The target was elongation factor Ts from a member of the Patescibacteria group, shown here as a sequence that may be only one domain of the protein. In bacteria, this factor helps elongation factor Tu release GDP during protein synthesis.

Target sequence: MTGRVYAYVHNGGQVGAMIAVMSETDFAAKSAEFEVLCKELCLQIASMNPKNIKALLKQAYIRDPKKTIAELIQEYSARFKEKIVVRALERFAVK

The binder was a nanobody, a single antibody domain that reaches its target mainly through three loops, CDR1, CDR2 and CDR3. Residues in both chains are numbered sequentially along the sequences shown, not by an antibody scheme.

Starting design: EVQLVESGGGVVQPGGSLRLSCVASRITVSTRAMAWYRQTPGNQRDWLATIALAGITFYADSVKGRFTVSRDNAKNTVYLQMNSLRPEDTALYYCRDLNKGYWGQGTLVTVSS

Folding the sequences together gives this model.
Amino acid sequence: MTGRVYAYVHNGGQVGAMIAVMSETDFAAKSAEFEVLCKELCLQIASMNPKNIKALLKQAYIRDPKKTIAELIQEYSARFKEKIVVRALERFAVK
Amino acid sequence: EVQLVESGGGVVQPGGSLRLSCVASRITVSTRAMAWYRQTPGNQRDWLATIALAGITFYADSVKGRFTVSRDNAKNTVYLQMNSLRPEDTALYYCRDLNKGYWGQGTLVTVSS
Repeated sequence: MTGRVYAYVHNGGQVGAMIAVMSETDFAAKSAEFEVLCKELCLQIASMNPKNIKALLKQAYIRDPKKTIAELIQEYSARFKEKIVVRALERFAVK
Repeated sequence: EVQLVESGGGVVQPGGSLRLSCVASRITVSTRAMAWYRQTPGNQRDWLATIALAGITFYADSVKGRFTVSRDNAKNTVYLQMNSLRPEDTALYYCRDLNKGYWGQGTLVTVSS
């Protein structure tokens, strides 16, 4: 598997997140759509402070709370026709 | 147990403004993603706005630019400022703790022409 690392710092510099997300191909990992997913996952982490990956996957997606993060990832996985997996996450906050 | 109590609903003319309040007990709003929803008869509750950790905010397209979510940590209260109200904004408005799924009882907003 391949993938990418993505980092997001929210406006004002008080909170941010970093994530490693895996895909089967570099084509998926380098796509604009994959970058959107990574950014949304970082924003979710910054917003909801999940304790770990398992907790992240169970959270309601902050931008559309009708679905979980696991369901959001599955939507992207279906679109790419590839397995997509979160490998690692970190959150940083000054408070 | 945990209570979320909405208030500030009422009758207002189109173009008017209202501020809704959601006072929380037995949870601390600054440690939660707190959201506002609304419901019309026969429909599901629609998400409107969220204020999350570090004050990060999110809005549904239908209310962006007209509604503002905020909170006062000292009063343990979340607000929804609603401006430029329209008849289609008539609904029962709910506060929700997205982390735990708790709901308030709702406050009624009627926008009558």

In its modelled pose, the starting design leaned mostly on CDR2. There, L53 paired backbone to backbone with the target's S47 and also lay against S47, M48 and N49. A52 touched S47, A54 touched V15, T50 touched I62, and I56 sat against H10 and A46. F58 covered L43, S47 and I62. From CDR1, A33 met M48, and the framework residue W47 rested on P65. On the target, L43, A46, S47 and M48 belong to a helix, V15 to a strand, and H10, I62 and P65 to loops.

All structures here are models, and whether a mutation helped or hurt binding was likewise a computed prediction that no experiment has checked. Each design was compared with the best one so far, called the baseline, and its mutations were kept only if it was predicted to bind better.

The first design carried I56→F in CDR2. In the starting pose, I56 made nonpolar contact with the target's H10 and A46. The mutant was predicted to bind far better, and it became the baseline. The nanobody shifted on the target, and F56 now lay against Q14, V15, A93 and K95. Elsewhere, the side chain of Y37 gained a hydrogen bond to the backbone of I62 and contact with P65, while W47 moved from P65 to I62. The L53 backbone pairing with S47 was lost, as was T50's contact with I62. A likely reason for the gain is that the larger aromatic ring covers more of the surface around V15 and A93.

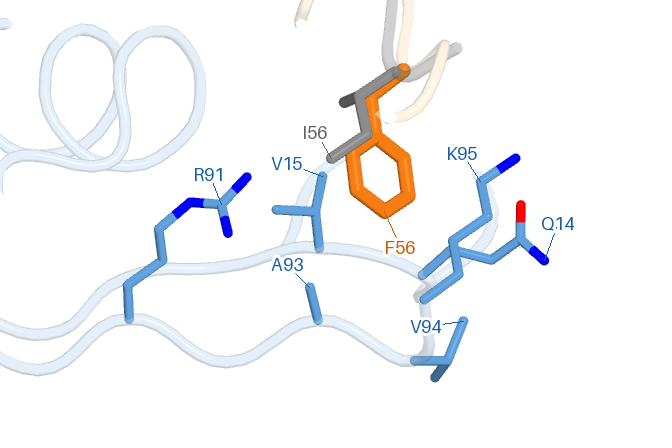
Close-up of I56→F, with the old side chain in gray, the new one in orange and the target's Q14, V15, R91, A93, V94 and K95 in blue; the old binder is laid onto the new pose. Dashes in these pictures mark polar contacts in a single prediction; the description keeps to bonds found in a majority of the models.

Next came A54→G, also in CDR2. In the baseline, the small side chain of A54 touched the target's K95. In silico, this design performed about the same as the baseline, so A54 stayed. G54 offered a backbone hydrogen bond to K95 in place of the side-chain contact. The two may roughly offset each other, since glycine gives up only a methyl group.

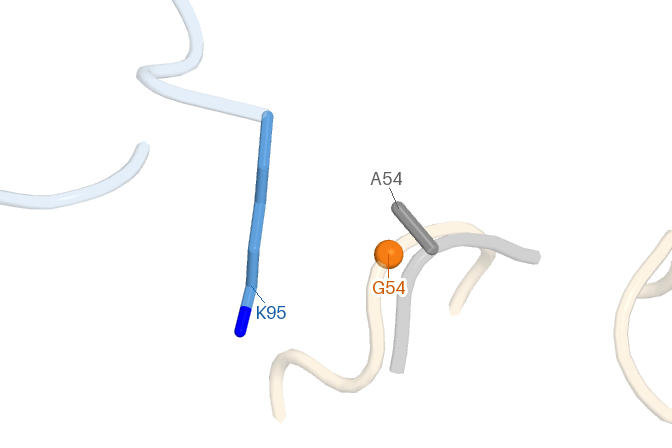
Close-up of A54→G, with the target's K95 drawn.

The following design combined G55→S, F56→I, T57→I and K100→N, the first three in CDR2 and the last in CDR3. G55 and K100 had no steady contact with the target. F56 covered Q14, V15, A93 and K95, and T57 made a backbone hydrogen bond to H10. The combination was a far poorer predicted binder than the baseline and was dropped. The pose shifted, with I56 back against H10 and A46 and also touching S47, and the backbone bond from position 57 was gone. W47 returned to P65, T50 to I62 and L53 to its backbone pairing with S47, while Y37 lost its bond to I62. Losing the aromatic ring at 56 may have contributed, but four mutations came together and their effects cannot be separated here.

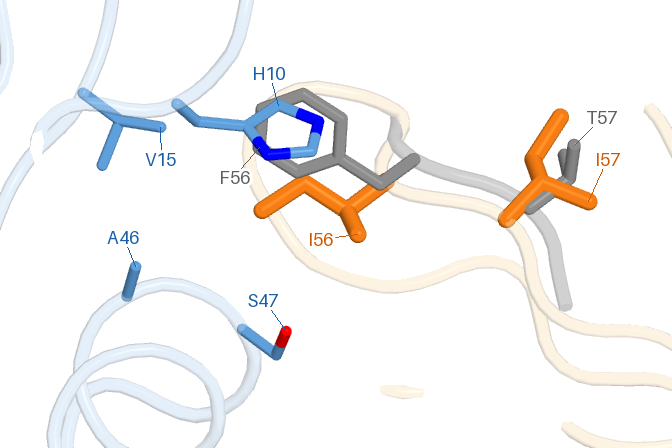
Close-up of F56→I and T57→I, with the old binder laid onto the new pose and the target's H10, V15, A46 and S47 drawn.

T57→I was then made alone on the same baseline, in which the backbone of T57 bonded to H10. By the model, this design was far less likely to bind, and the baseline stood. I57 had no steady contact with the target, and the nanobody shifted again. W47 went back to P65, L53 regained its pairing with S47, and Y37 lost both its bond to I62 and its contact with P65. The threonine side chain was not itself seen touching the target, so the contacts show what was lost but not why this exchange moved the pose.

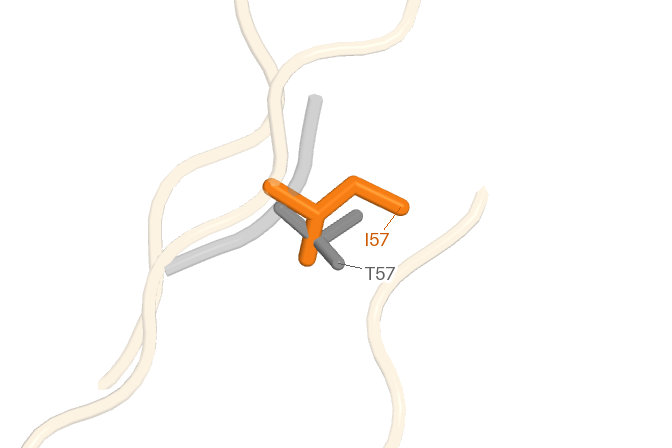
Close-up of T57→I, with the old binder laid onto the new pose; no target residue is close enough to be drawn.

Another four-part design joined T28→I in CDR1 with L53→I, F56→Y and T57→I in CDR2. T28 and L53 had no steady contact in the baseline, F56 covered Q14, V15, A93 and K95, and T57 held its backbone bond to H10. This design was predicted to bind better, a plain gain, and all four mutations were carried forward. Y56 kept every contact of F56, and its side chain added hydrogen bonds to the backbone of Q14, V94 and K95. I57 made the backbone bond to H10 that it had lacked when T57→I was made alone. I28 and I53 still had no steady contact. Tyrosine's hydroxyl, a polar group that phenylalanine lacks, accounts for the new bonds, though the gain belongs to the set as a whole.

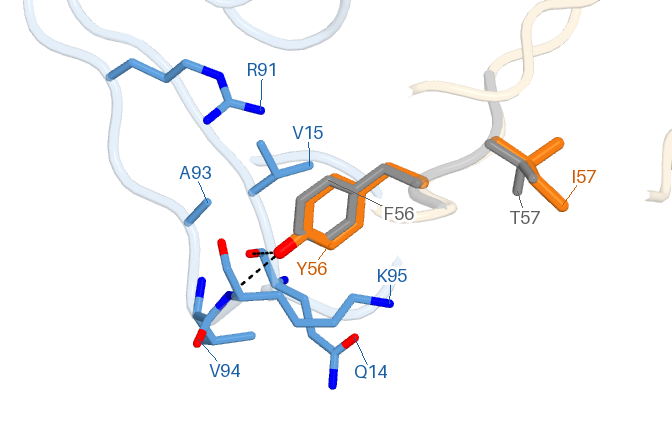
Close-up of F56→Y and T57→I, with the target's Q14, V15, R91, A93, V94 and K95 drawn.

On this new baseline, the next design changed A33→W in CDR1, I57→Q and F58→V in CDR2, and N99→L in CDR3. A33 touched M48, the backbone of I57 bonded to H10, F58 lay against H10, A46 and S47, and N99 only grazed M48. The result was predicted to bind far worse, and the baseline was kept. The model settled on no dependable placement, so no new contacts can be read. A large tryptophan in place of a small alanine could crowd the M48 contact, but any of the four changes may be responsible.

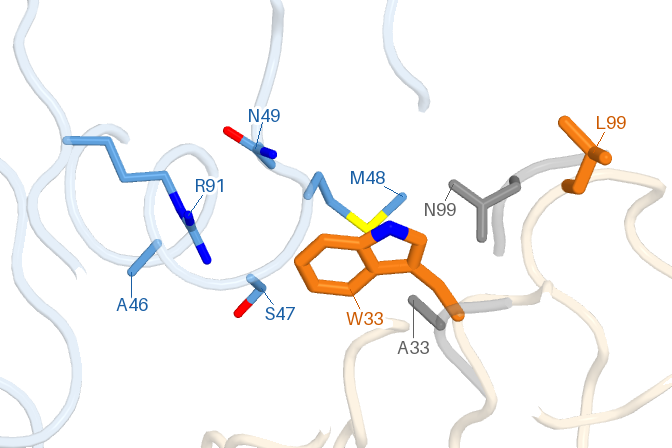
Close-up of A33→W and N99→L, with the target's A46, S47, M48, N49 and R91 drawn.

Y56→M came next, a single mutation at the residue whose side chain bonded to the backbone of Q14, V94 and K95 and lay against Q14, V15, A93 and K95. It underperformed the baseline in silico by a large margin and was not kept. M56 ended up against H10, L43, A46 and S47 in a shifted pose. W47 was back on P65, T50 on I62 and A52 on S47, while the Y37 bond to I62 and the A54 backbone bond to K95 disappeared. Methionine is nonpolar and has no hydroxyl, so it could not replace tyrosine's hydrogen bonds.

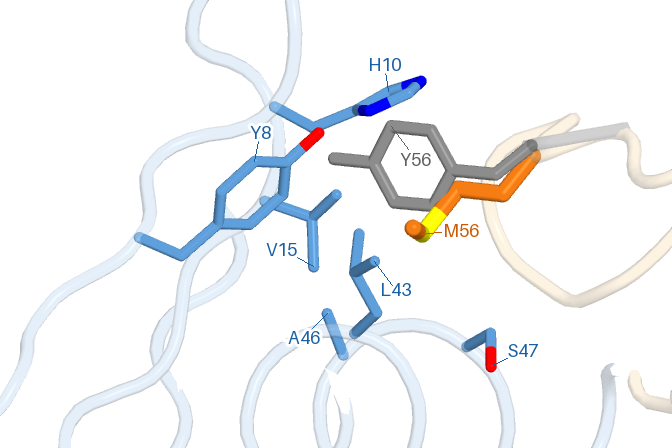
Close-up of Y56→M, with the old binder laid onto the new pose and the target's Y8, H10, V15, L43, A46 and S47 drawn.

In CDR3, L98→F replaced a leucine that touched M48 and I62. The change made the design a far poorer predicted binder, and L98 stayed. F98 kept both contacts and added one with A60, so the contacts do not explain the drop. The extra bulk of the ring may fit badly here, but that is only a guess.

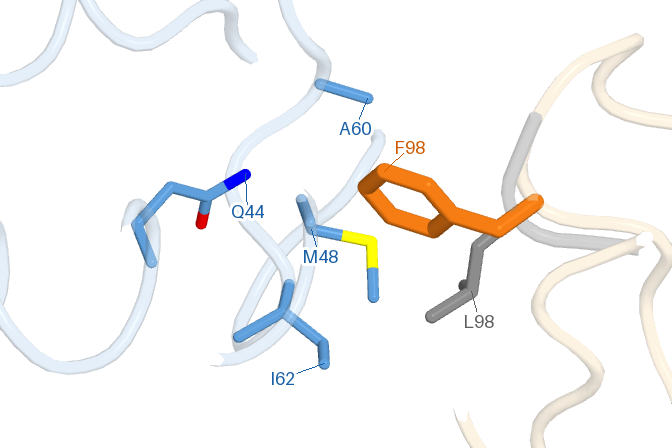
Close-up of L98→F, with the target's Q44, M48, A60 and I62 drawn.

The next design brought together A33→G, I53→L, Y56→I and I57→T. A33 touched M48, and I53 had no steady contact. Y56 supplied its side-chain bonds and ring contacts near Q14 and K95, and I57 its backbone bond to H10. Together these mutations made binding far less likely, by the model, and none was adopted. The pose shifted and many starting contacts came back: L53 paired with S47 and lay against S47, M48 and N49, and I56 sat on H10, A46 and S47. G33 barely reached M48, T57 had no steady contact, and Y37 lost its place at I62 and P65. Isoleucine cannot form tyrosine's side-chain hydrogen bonds, which may be part of the cause, but the mutations were not separated.

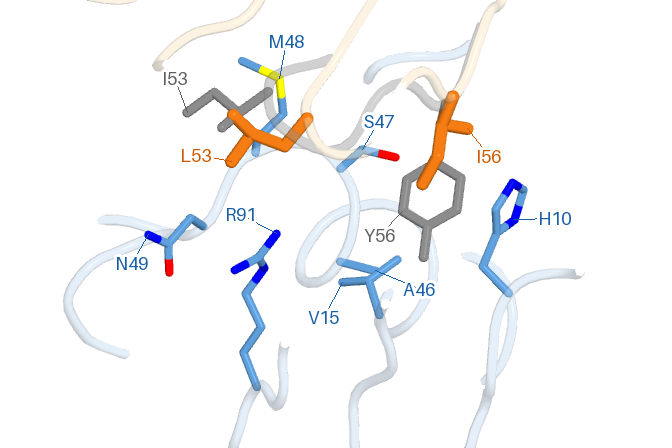
Close-up of Y56→I and I53→L, with the old binder laid onto the new pose and the target's H10, V15, A46, S47, M48, N49 and R91 drawn.

I57→Y, F58→W, R96→F and N99→F were then combined. In the baseline, I57 bonded to H10 through its backbone, F58 covered H10, A46 and S47, R96 lay against P65, and N99 lightly touched M48. The prediction was much worse binding, so the baseline did not change. No trustworthy pose emerged to show where the new side chains would go. All four new residues are aromatic, and the added bulk at 57 and 58 may be hard to fit, though no single change can be blamed.

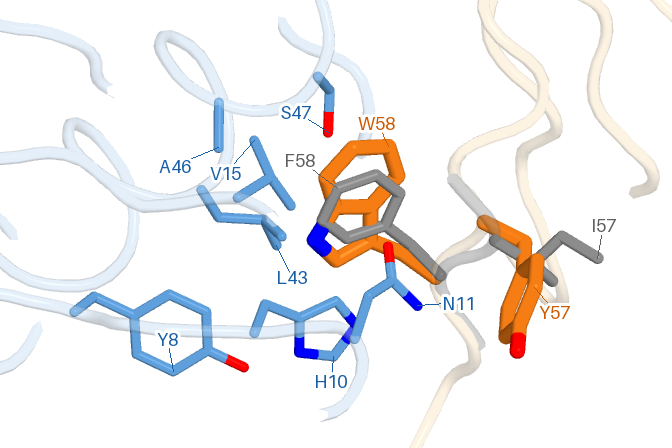
Close-up of F58→W and I57→Y, with the target's Y8, H10, N11, V15, L43, A46 and S47 drawn.

Another combination held T50→K, I57→A, F58→Y and L98→I. T50 only brushed I62, I57 made its backbone bond to H10, F58 lay on H10, A46 and S47, and L98 touched M48 and I62. This design too was predicted to bind far worse than the baseline, and it was set aside. Its placement was too uncertain for contacts to be assigned. One possible factor is the positive charge of K50 beside nonpolar I62, but the other three changes are equally open to suspicion.

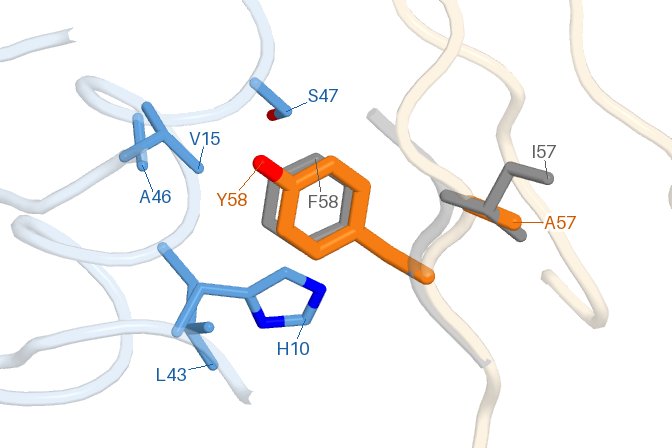
Close-up of F58→Y and I57→A, with the variant laid onto the earlier design's pose and the target's H10, V15, L43, A46 and S47 drawn.

Y56→P returned to the tyrosine with side-chain bonds to the backbone of Q14, V94 and K95. With proline there, the design was far less likely to bind, by the model, and Y56 was retained. P56 touched only V15, and the neighbouring A54 lost its backbone bond to K95. Proline is smaller and has no polar side-chain group, so it could replace neither the ring's coverage nor its hydrogen bonds.

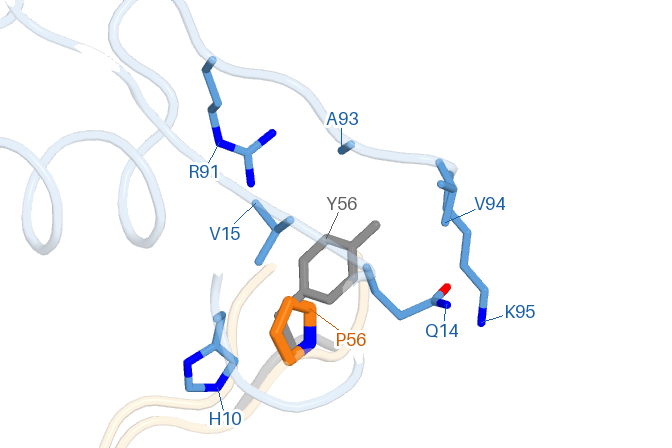
Close-up of Y56→P, with the target's H10, Q14, V15, R91, A93, V94 and K95 drawn.

A33→D put an acidic side chain where a small alanine had touched M48. In silico, it fell far short of the baseline and was rejected. The model found no reliable pose. A likely reason is that a negative charge is poorly suited to the nonpolar side chain of M48.

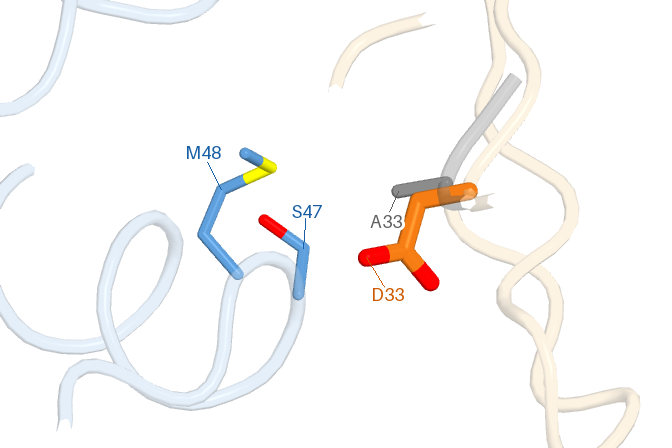
Close-up of A33→D, with the target's S47 and M48 drawn.

A54→Q lengthened the CDR2 residue that bonded to K95 through its backbone and also touched it with its side chain. The model predicted binding about equal to the baseline's, so alanine was kept. Q54 retained the backbone bond, and its side chain added hydrogen bonds to R91 and to the backbone of K95, while the earlier side-chain packing on K95 was no longer seen. The new polar bonds brought no clear predicted benefit, perhaps because they replaced contact already present.

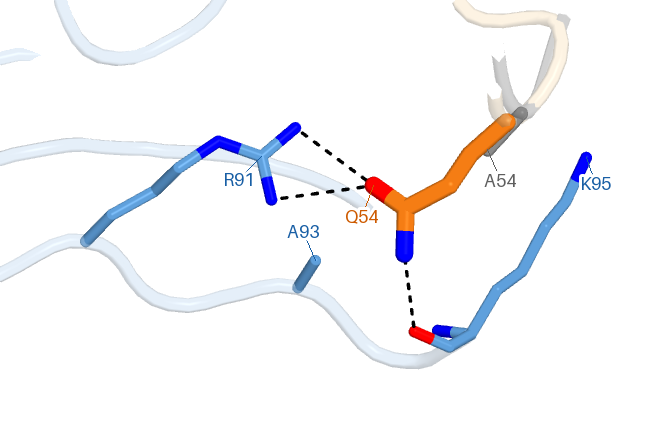
Close-up of A54→Q, with the target's R91, A93 and K95 drawn.

Y56→R swapped the tyrosine, with its ring contacts and side-chain bonds around Q14, V15 and K95, for a long, charged residue. The outcome was a far poorer predicted binder, and the baseline remained in place. No pose was firm enough to interpret. Arginine is positively charged, as is the target's K95, so repulsion between them may have played a part.

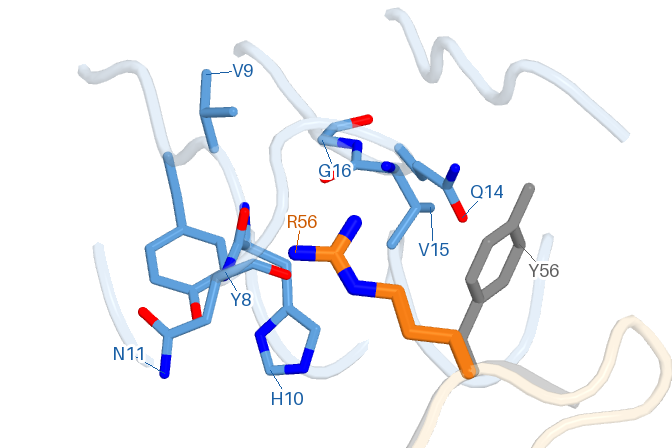
Close-up of Y56→R, with the variant laid onto the earlier design's pose and the target's Y8, V9, H10, N11, Q14, V15 and G16 drawn.

Y56→F was the narrowest change at this position, keeping the ring and removing only the hydroxyl that let the side chain bond to the backbone of Q14, V94 and K95. Even so, it was predicted to bind far worse, and Y56 stayed. The pose shifted, leaving F56 against Y8, H10, V15, L43, A46 and S47. W47 returned to P65, T50 to I62 and A52 to S47, and Y37 lost its contacts with I62 and P65. The hydroxyl's polar bonds probably help hold the baseline pose. Phenylalanine had done well here earlier, but beside T57 rather than I57.

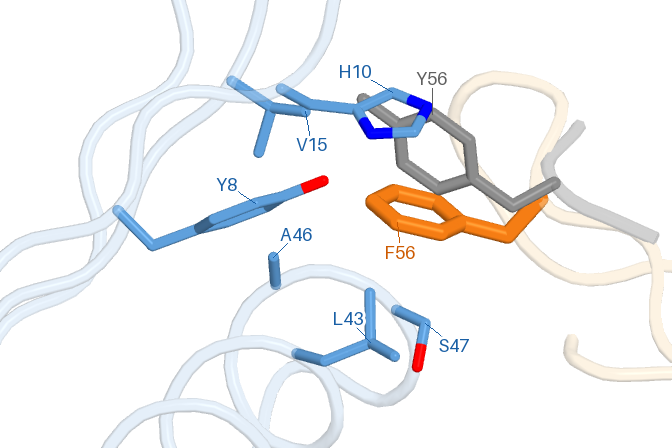
Close-up of Y56→F, with the old binder laid onto the new pose and the target's Y8, H10, V15, L43, A46 and S47 drawn.

In CDR3, N99→R changed a residue that only skimmed M48. The mutant was far less likely to bind, by the model, and was not carried forward. R99 made no steady contact, and its neighbour L98 lost its hold on I62. The larger, charged side chain may have disturbed the loop around L98.

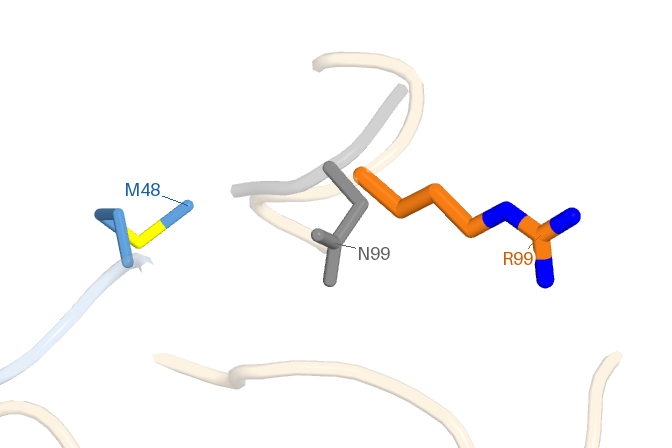
Close-up of N99→R, with the target's M48 drawn.

The next design combined A33→K, I57→Y, F58→W and L98→I. A33 touched M48, I57 held its backbone bond to H10, F58 covered H10, A46 and S47, and L98 met M48 and I62. It greatly underperformed the baseline in silico, and all four mutations were discarded. Again the model gave no confident placement. A charged lysine facing M48 is a plausible problem, as are the bulkier residues at 57 and 58, but the design does not tell them apart.

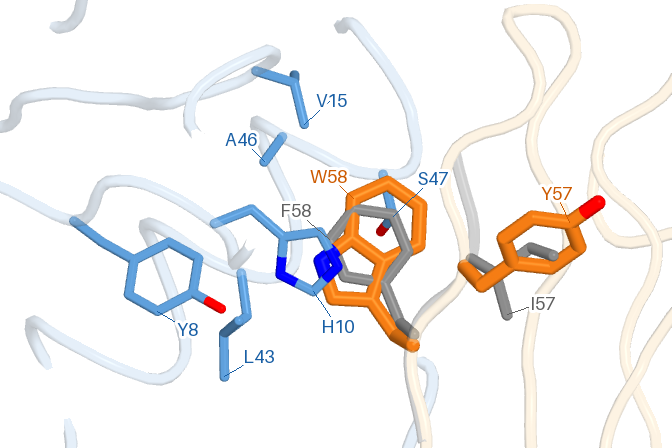
Close-up of F58→W and I57→Y, with the variant laid onto the earlier design's pose and the target's Y8, H10, V15, L43, A46 and S47 drawn.

L98→Y again replaced the leucine resting on M48 and I62, this time with a ring bearing a hydroxyl. The prediction was far worse binding, and leucine was kept. Y98 touched M48 and A60 and formed side-chain hydrogen bonds to Q44 and to the backbone of A60, while T50 regained contact with I62. Contact between residue 98 and I62 was lost. These new bonds make the result hard to explain from contacts alone; as with phenylalanine, the ring's bulk may be the difficulty.

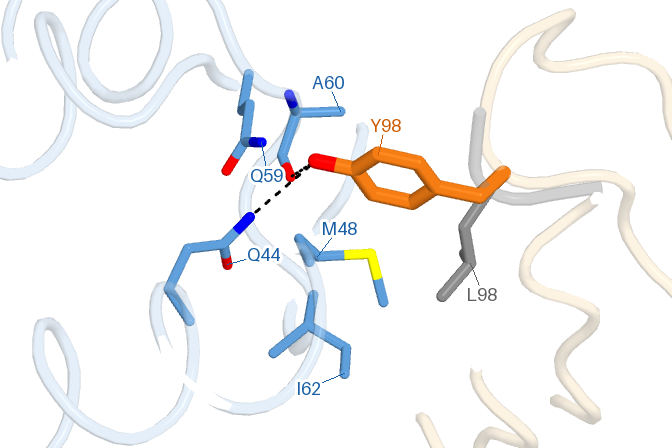
Close-up of L98→Y, with the target's Q44, M48, Q59, A60 and I62 drawn.

The best predicted binder was therefore the design that joined T28→I, L53→I, F56→Y and T57→I on top of the first mutation. Relative to the start, it carries T28→I, L53→I, I56→Y and T57→I, and it is predicted to bind far better.

Final design: EVQLVESGGGVVQPGGSLRLSCVASRIIVSTRAMAWYRQTPGNQRDWLATIAIAGYIFYADSVKGRFTVSRDNAKNTVYLQMNSLRPEDTALYYCRDLNKGYWGQGTLVTVSS

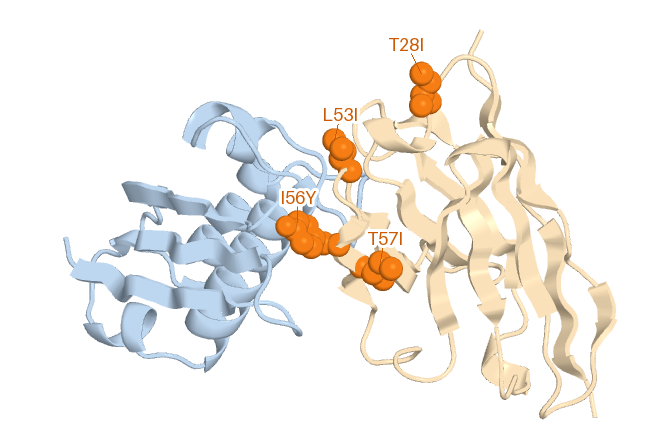
The whole final complex, with the target in pale blue, the binder in pale orange and the side chains that differ from the start shown as orange spheres.

What the predictions favor on this target is a tyrosine at position 56, set among Q14, V15, A93 and K95. It needs both an aromatic ring to cover the nonpolar surface and a hydroxyl to bond with the target's exposed backbone. With the rest of the final design in place, phenylalanine, methionine, proline and arginine were each predicted to be far worse. Phenylalanine improved on isoleucine only in the earlier setting with T57, and T57→I failed there but was part of a gain alongside Y56. Positions 56 and 57 are therefore best chosen together, with the backbone bond from 57 to H10 preserved.

Position 33, facing M48, appears to want a small, uncharged residue. Aspartate failed there alone; lysine, tryptophan and glycine failed only in combinations, so the case against them is weaker. Position 98 favors leucine against M48 and I62, since both aromatic replacements scored poorly in the model despite making contacts; isoleucine was tried only in mixed sets. Position 99 hardly touches the target, yet arginine there was still unfavorable.

Position 54 is tolerant: glycine, alanine and glutamine came out about equal, and all kept a backbone bond to K95. F58, against H10, A46 and S47, is best left alone for now, though its replacements were never tested singly. The same caution covers R96 on P65. The framework residues Y37, on I62 and P65, W47, on I62 and R63, and W103, on P65, complete the modelled interface and were never mutated.

The broader lesson is that added contacts or hydrogen bonds did not guarantee a better prediction. The favored design matched a ring and a hydroxyl to one patch, kept small or nonpolar residues near M48, and avoided new charge at positions 33, 56 and 99.